# Side-chain swaps in a minibinder against a DinB family protein

The target was a DinB family protein from Streptomyces.

Target sequence: MADDRASLTSFLDYQRATLAMKCQGLTGEQLKQKAIPTSGLTLLGLIRHAASIERSWFRFALGAEDVRSLWPGEVDGTSAEFHVEDADVDEAFGVWREECVRARAVASSFASLDDTVNCGGVTISLRYVLTHMIEEYARHNGHADLLREAIDGAVGE

Starting binder sequence: SIEEAIKKALAKKAKKLEKAVKNKNLSDEARKKYEEIMKLIKELRKKDDDEDIQRDYIRVFIYISIFKYQWILKNN

A model of the two together, with the target as the first chain:
């Protein structure tokens, strides 16, 4: 039986694993493919975005760490996270996995889901961050489902 | 440069907020919050220190995310 924290952390880990599964078995070219014609989304871009929001919400906000954005701003009219033409695939996944390790460490330092921090005048709880991250991953895993299907026909994995 | 990439992203975000503020159906409360965020973006764009800009860029992202969340719940 899982309590509230166990439920939220396990669901976030489930979402993290789901994104990784959507990327399995694909070439670097496929991971960089803008497979939906109306969108600039790519699977590799989603991985880089996931790393960025892990760092922002856990390390910067909850942890109050003095960290910089991983791929800040825009490059050539595209969010730098999604400017993946020359991105290193192994670097993106390595960075993402390391951010997840650091994020779990930050989360485990809180005694209660309802403990808060003040980030630039905004009060933020561990409960909010875990819930928000689950939402972020769930939305983007839906995007990943469609991208993967368009790339090689895999569904619902 | 990283500074240039961030300032371009902030400028684009400011333009989107300017359009949103002109929405006649926007509540006075939401309009005020968008204006507060635009003021924060304007101040950040004036900074000359790359390190300050990179750190405060994350703060702008978090602030916008939380405001959007609070606004949607309050107005739906």
């Amino acid at each position: 039986m899982a309590d509230d924290r166990a439920s939220l952390t396990s669901f976030l880990d489930y979402q993290r694993a789901t994104l990784a599964m959507k990327c399995q078995g694909l070439t670097g070219e496929q991971l960089k493919q803008k497979a939906i014609p109306t969108s600039g989304l790519t699977l590799l871009g989603l991985i880089r975005h996931a790393a960025s929001i892990e760092r922002s919400w856990f390390r910067f906000a909850l942890g109050a760490e003095d960290v910089r954005s991983l791929w800040p701003g825009e490059v050539d009219g595209t969010s730098a996270e999604f400017h993946v033409e020359d991105a290193d695939v192994d670097e993106a996944f390595g960075v993402w996995r390391e951010e997840c390790v650091r994020a779990r460490a930050v989360a485990s330092s809180f005694a209660s889901l309802d403990d808060t921090v003040n980030c630039g005048g905004v009060t933020i709880s561990l409960r909010y961050v875990l819930t928000h991250m689950i939402e972020e991953y769930a939305r983007h895993n839906g995007h990943a489902d469609l991208l993967r299907e368009a790339i090689d026909g895999a569904v619902g994995e | 440069s990283i500074e240039e990439a961030i300032k371009k992203a902030l400028a684009k975000k400011a333009k989107k907020l300017e359009k949103a503020v002109k929405n006649k159906n926007l509540s006075d409360e939401a309009r005020k919050k968008y204006e507060e965020i635009m003021k924060l973006i304007k101040e950040l764009r004036k900074k000359d220190d790359d390190e300050d800009i990179q750190r405060d860029y994350i703060r702008v992202f978090i602030y916008i995310s939380i405001f959007k969340y609070q606004w949607i719940l309050k107005n739906n």

All structures and outcomes below were computed predictions, unverified by measurement.

## Design 1: I6A

The predicted verdict on I6A was an impaired binder, so the starting sequence remained the working design. In binder helix 1, Ile6 had rested against target Pro72. With alanine, the binder could not be placed reliably, suggesting that this nonpolar contact helped to seat it.

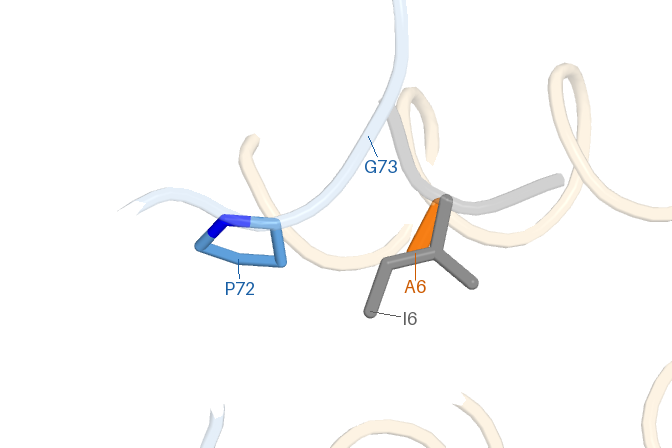
I6A near target Pro72 and Gly73, with the old side chain gray, the new one orange and target residues blue. These views use one predicted model apiece and draw its polar contacts as dashes; the description keeps to bonds found in a majority of the models.

## Design 2: I58L

In predicted binding, I58L was neither a gain nor a loss, and it was not kept. In binder helix 3, Ile58 had touched target Ser56, Phe60, Arg68 and Ser69. Leucine kept these and added Val67, but binder Lys12 lost its hydrogen bond to the target Gly77 backbone, and binder Glu51 its packing against target Arg68. The changes may have cancelled out.

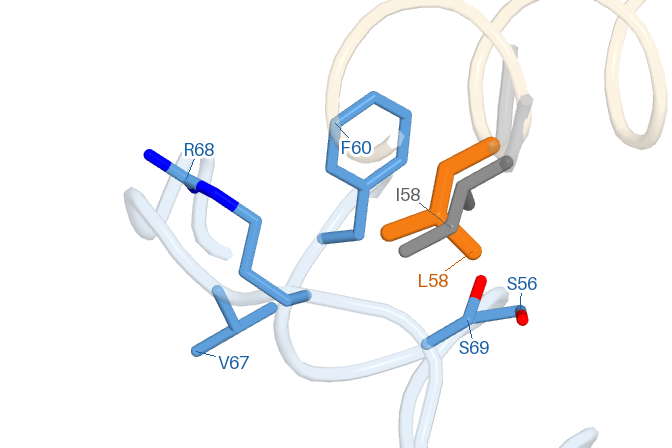
I58L with target Ser56, Phe60, Val67, Arg68 and Ser69.

## Design 3: K8R

Carrying K8R, the binder was predicted to bind better, and it became the working design. Lys8 in helix 1 had no stable partner, while arginine just grazed target Glu74. Elsewhere, binder Tyr63 gained packing and a hydrogen bond with the backbone of target Gly120. Arginine's broad charged tip may suit the nearby glutamate, though so faint a contact explained little.

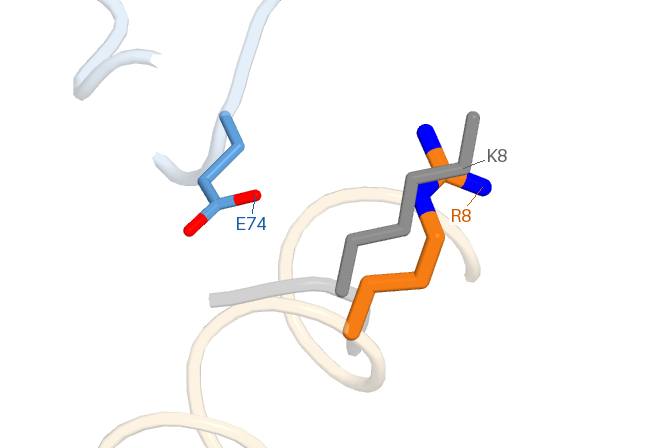
K8R with target Glu74.

## Design 4: A9Y

The modeled complex suggested that A9Y loosened binding relative to the working design. Tyrosine, like Ala9 in helix 1, lay against target Gly73, and binder Tyr57 gained contacts with target Ser69 and Gly73. Glycine lets a helix approach closely, so the ring was probably too bulky here despite those additions.

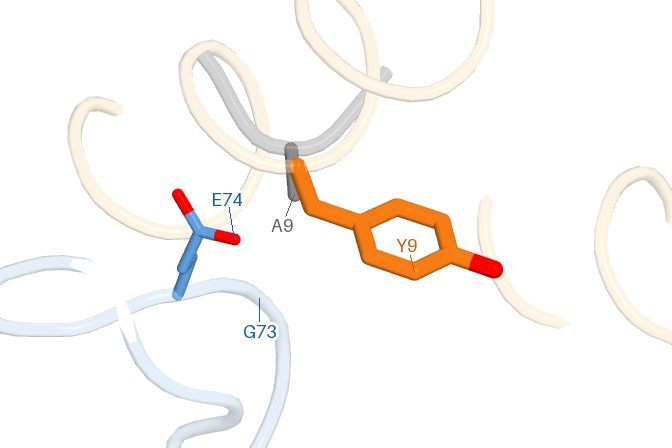
A9Y with target Gly73 and Glu74.

## Design 5: A9L

Set against the working design, A9L was computed to bind less well. Leucine extended the contact with target Gly73 to Glu74, but binder Phe61 came away from target Ile53, Ser56 and Trp57. As with tyrosine, extra bulk seemed to disturb how the binder sat.

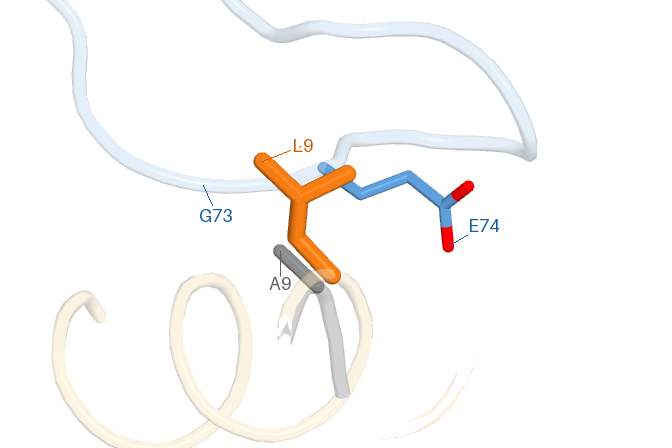
A9L with target Gly73 and Glu74.

## Design 6: Q54W

After Q54W, predicted affinity was much lower than the working design's. Gln54 in helix 3 had leaned on target Arg68, and tryptophan kept that contact while reaching Pro72. The contacts did not explain the drop, though a rigid ring may fit this loop less well than a flexible polar chain.

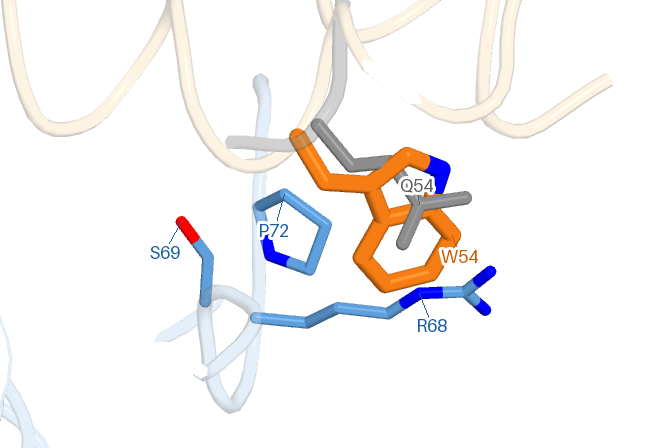
Q54W with target Arg68, Ser69 and Pro72.

## Design 7: I2F

For I2F, the computed verdict was a severely impaired binder compared with the working design. Ile2, near the start of helix 1, had only brushed target Pro72, yet phenylalanine left no dependable binding arrangement. This edge of the interface perhaps lacked room for a ring.

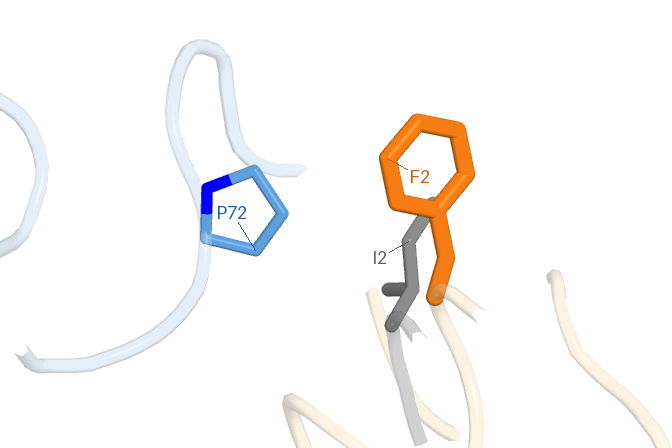
I2F with target Pro72.

## Design 8: Y69L

In terms of predicted binding, Y69L was a long step backward from the working design. Tyr69 in helix 3 had packed against target Tyr128, and with leucine the binder's placement became uncertain. The shorter aliphatic chain probably could not replace the broad contact between aromatic residues.

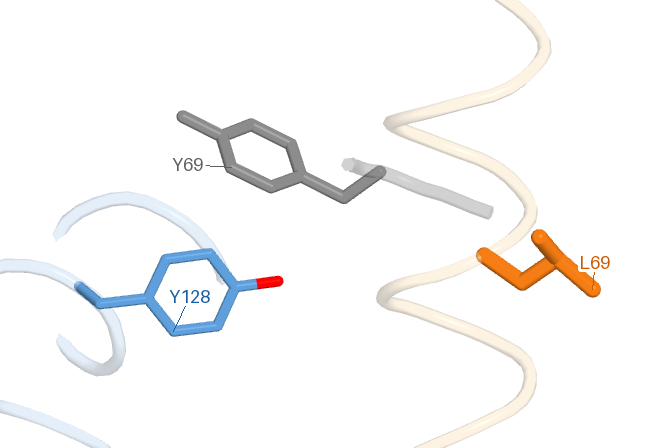
Y69L laid onto the earlier design's pose, with target Tyr128.

## Design 9: A5I

With A5I, the binder was expected to bind far worse than the working design. Both side chains met target Gly73 from helix 1. However, binder Tyr63 lost its packing and hydrogen bond with target Gly120, which binder Arg59 touched instead. A branched residue so near the target backbone may have shifted the binder.

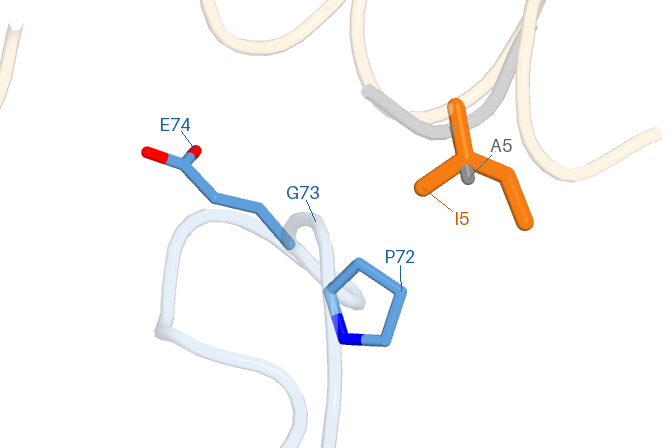
A5I with target Pro72, Gly73 and Glu74.

## Design 10: I62T

Modeling indicated that I62T weakened binding versus the working design. Ile62 in helix 3 had nestled against target Trp57, Phe60 and Ala61. Threonine kept only Phe60 and hydrogen-bonded to Ser56. Neighboring contacts also rearranged: binder Phe61 left target Trp57, and binder Tyr63 lost its hydrogen bond to target Gly120. The new polar bond apparently could not repay the lost hydrophobic packing.

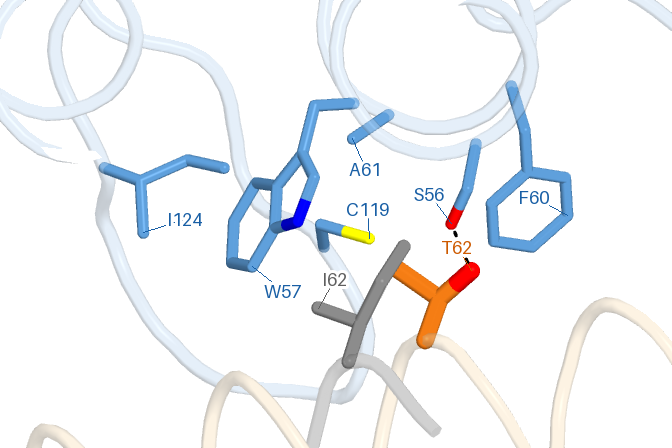
I62T with target residues including Ser56, Trp57, Phe60 and Ala61.

## Design 11: I6K

Compared with the working design, I6K was far inferior in predicted binding. Where binder Ile6 had covered target Pro72, lysine gave no trustworthy complex. Together with I6A, this suggested that the proline needed a partner both sizeable and nonpolar.

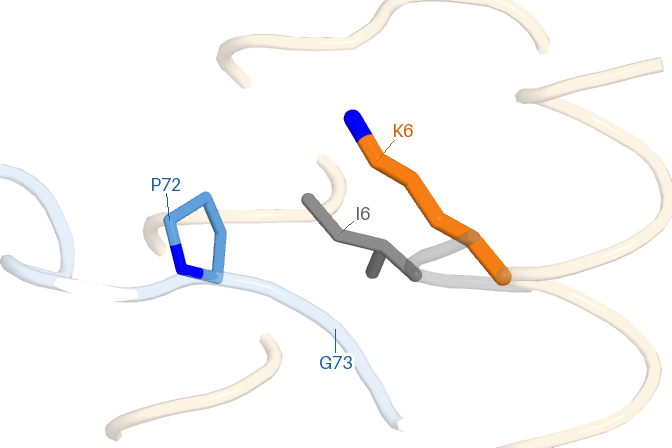
I6K with target Pro72 and Gly73.

## Design 12: I58M

After I58M, computed affinity was higher, and the swap joined K8R in the working design. Methionine retained target Phe60, Arg68 and Ser69, gave up Ser56 and gained Val67. Leucine had also reached Val67 without benefit, so that contact alone was an unlikely cause. Methionine's flexible, unbranched chain may have fitted better between the target's helix and loop.

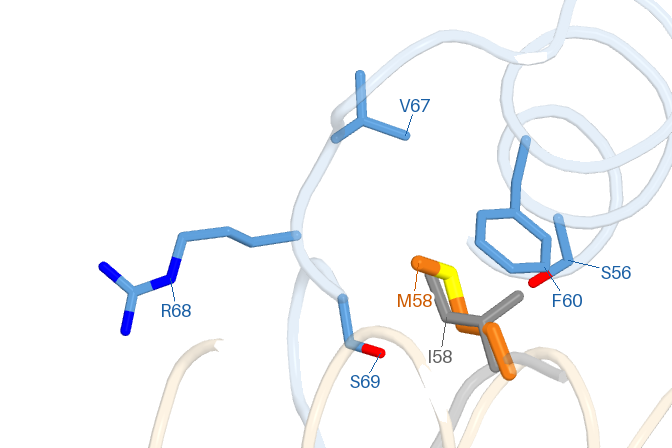
I58M with target Ser56, Phe60, Val67, Arg68 and Ser69.

## Design 13: D50E+R59L

The predicted verdict on D50E+R59L was an improved binder, and both helix 3 swaps entered the working design. Position 50 made no lasting target contact before or after. Arg59 had touched target Phe60, whereas leucine also reached Cys119 and Gly120. Binder Met58 picked up target Ser56, and binder Ile66 lost target Ile124. Leucine's wider nonpolar packing was a plausible cause, but neither swap was tested alone.

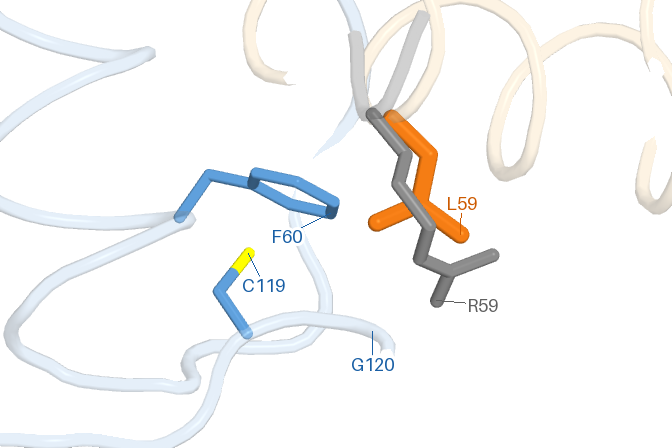
R59L with target Phe60, Cys119 and Gly120.

## Design 14: K33V

For modeled binding, K33V was a step backward from the working design. Neither residue at this helix 2 position engaged the target. Binder Ile62 and Ile66 gained contacts, but binder Ala5 lost target Gly73, and both Ala5 and Arg8 lost hydrogen bonds to the target Glu74 backbone. The effect was presumably indirect, perhaps because valine is poorly suited to helices.

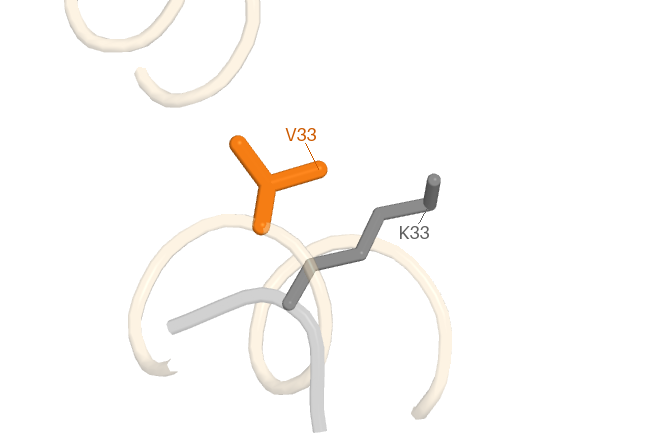
K33V, with no target residue close enough to be drawn.

## Design 15: I2M+A9L

Carrying I2M+A9L, the binder was predicted to bind much worse than the working design. Met2 settled against target Pro72, which isoleucine had only skimmed, and Leu9 added target Glu74 to its Gly73 contact. Binder Phe61 lost target Ser56 and Trp57. This echoed the earlier A9L design, although the pair alone could not separate the two effects.

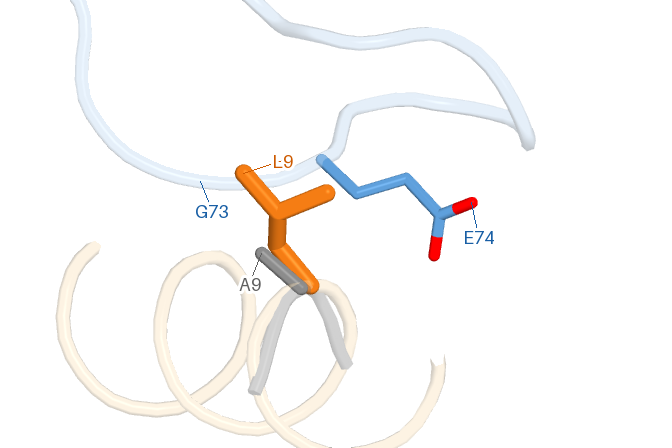
The A9L swap of I2M+A9L, with target Gly73 and Glu74.

## Design 16: A9L

The modeled complex suggested that A9L alone greatly loosened binding versus the working design. Leucine again spanned target Gly73 and Glu74, and binder Phe61 again lost target Ser56 and Trp57. New contacts from binder Ile2 and Tyr57 did not compensate. A9L was therefore enough for a large loss without I2M, whose own effect remained unknown.

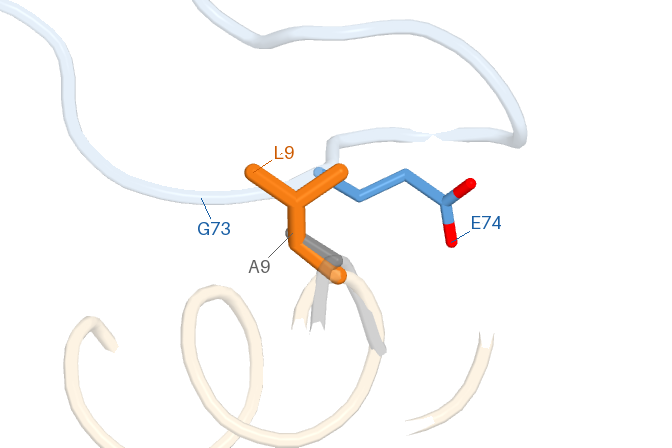
A9L with target Gly73 and Glu74.

## The final design: K8R+D50E+I58M+R59L

Design 13 was the best overall, with far better predicted binding than the start.

Final binder sequence: SIEEAIKRALAKKAKKLEKAVKNKNLSDEARKKYEEIMKLIKELRKKDDEEDIQRDYMLVFIYISIFKYQWILKNN

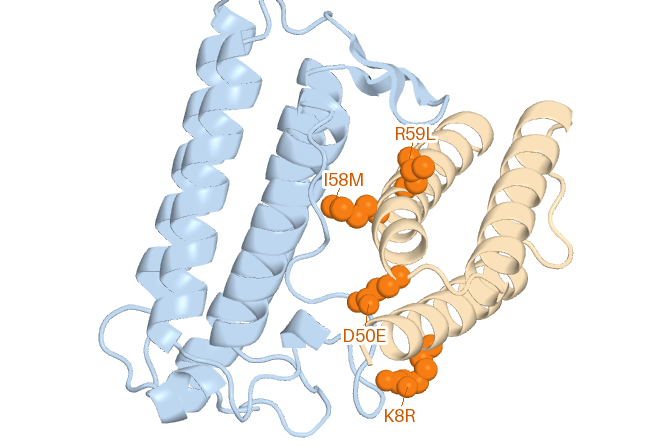
The whole final complex, with the target pale blue, the binder pale orange and side chains that differ from the start as orange spheres.

## What the predictions favored

Binder helix 3 carried the hydrophobic center of the interface. The predictions favored flexible methionine at 58 and nonpolar isoleucine at 62, against the target surface around Trp57 and Phe60. Leu59, tested only alongside Glu50, extended that packing, and aromatic Tyr69 was preferred to leucine opposite target Tyr128. Binder Tyr57, Phe61, Tyr63, Ser65 and Ile66 also made contacts but were never varied.

Along the target's Pro72 to Glu74 loop, binder helix 1 fared best with isoleucine at 2 and 6, small alanines at 5 and 9, and arginine at 8. Salt bridges from binder Lys12 to target Glu74 and from binder Glu51 to target Arg68 were present but untested.

The predictions disfavored bulk opposite target Gly73, the aromatic swaps at binder positions 2 and 54, a small or charged residue at 6, polar threonine at 62 and valine at 33. Added contacts were no guarantee of better predicted binding, particularly when existing packing was lost elsewhere.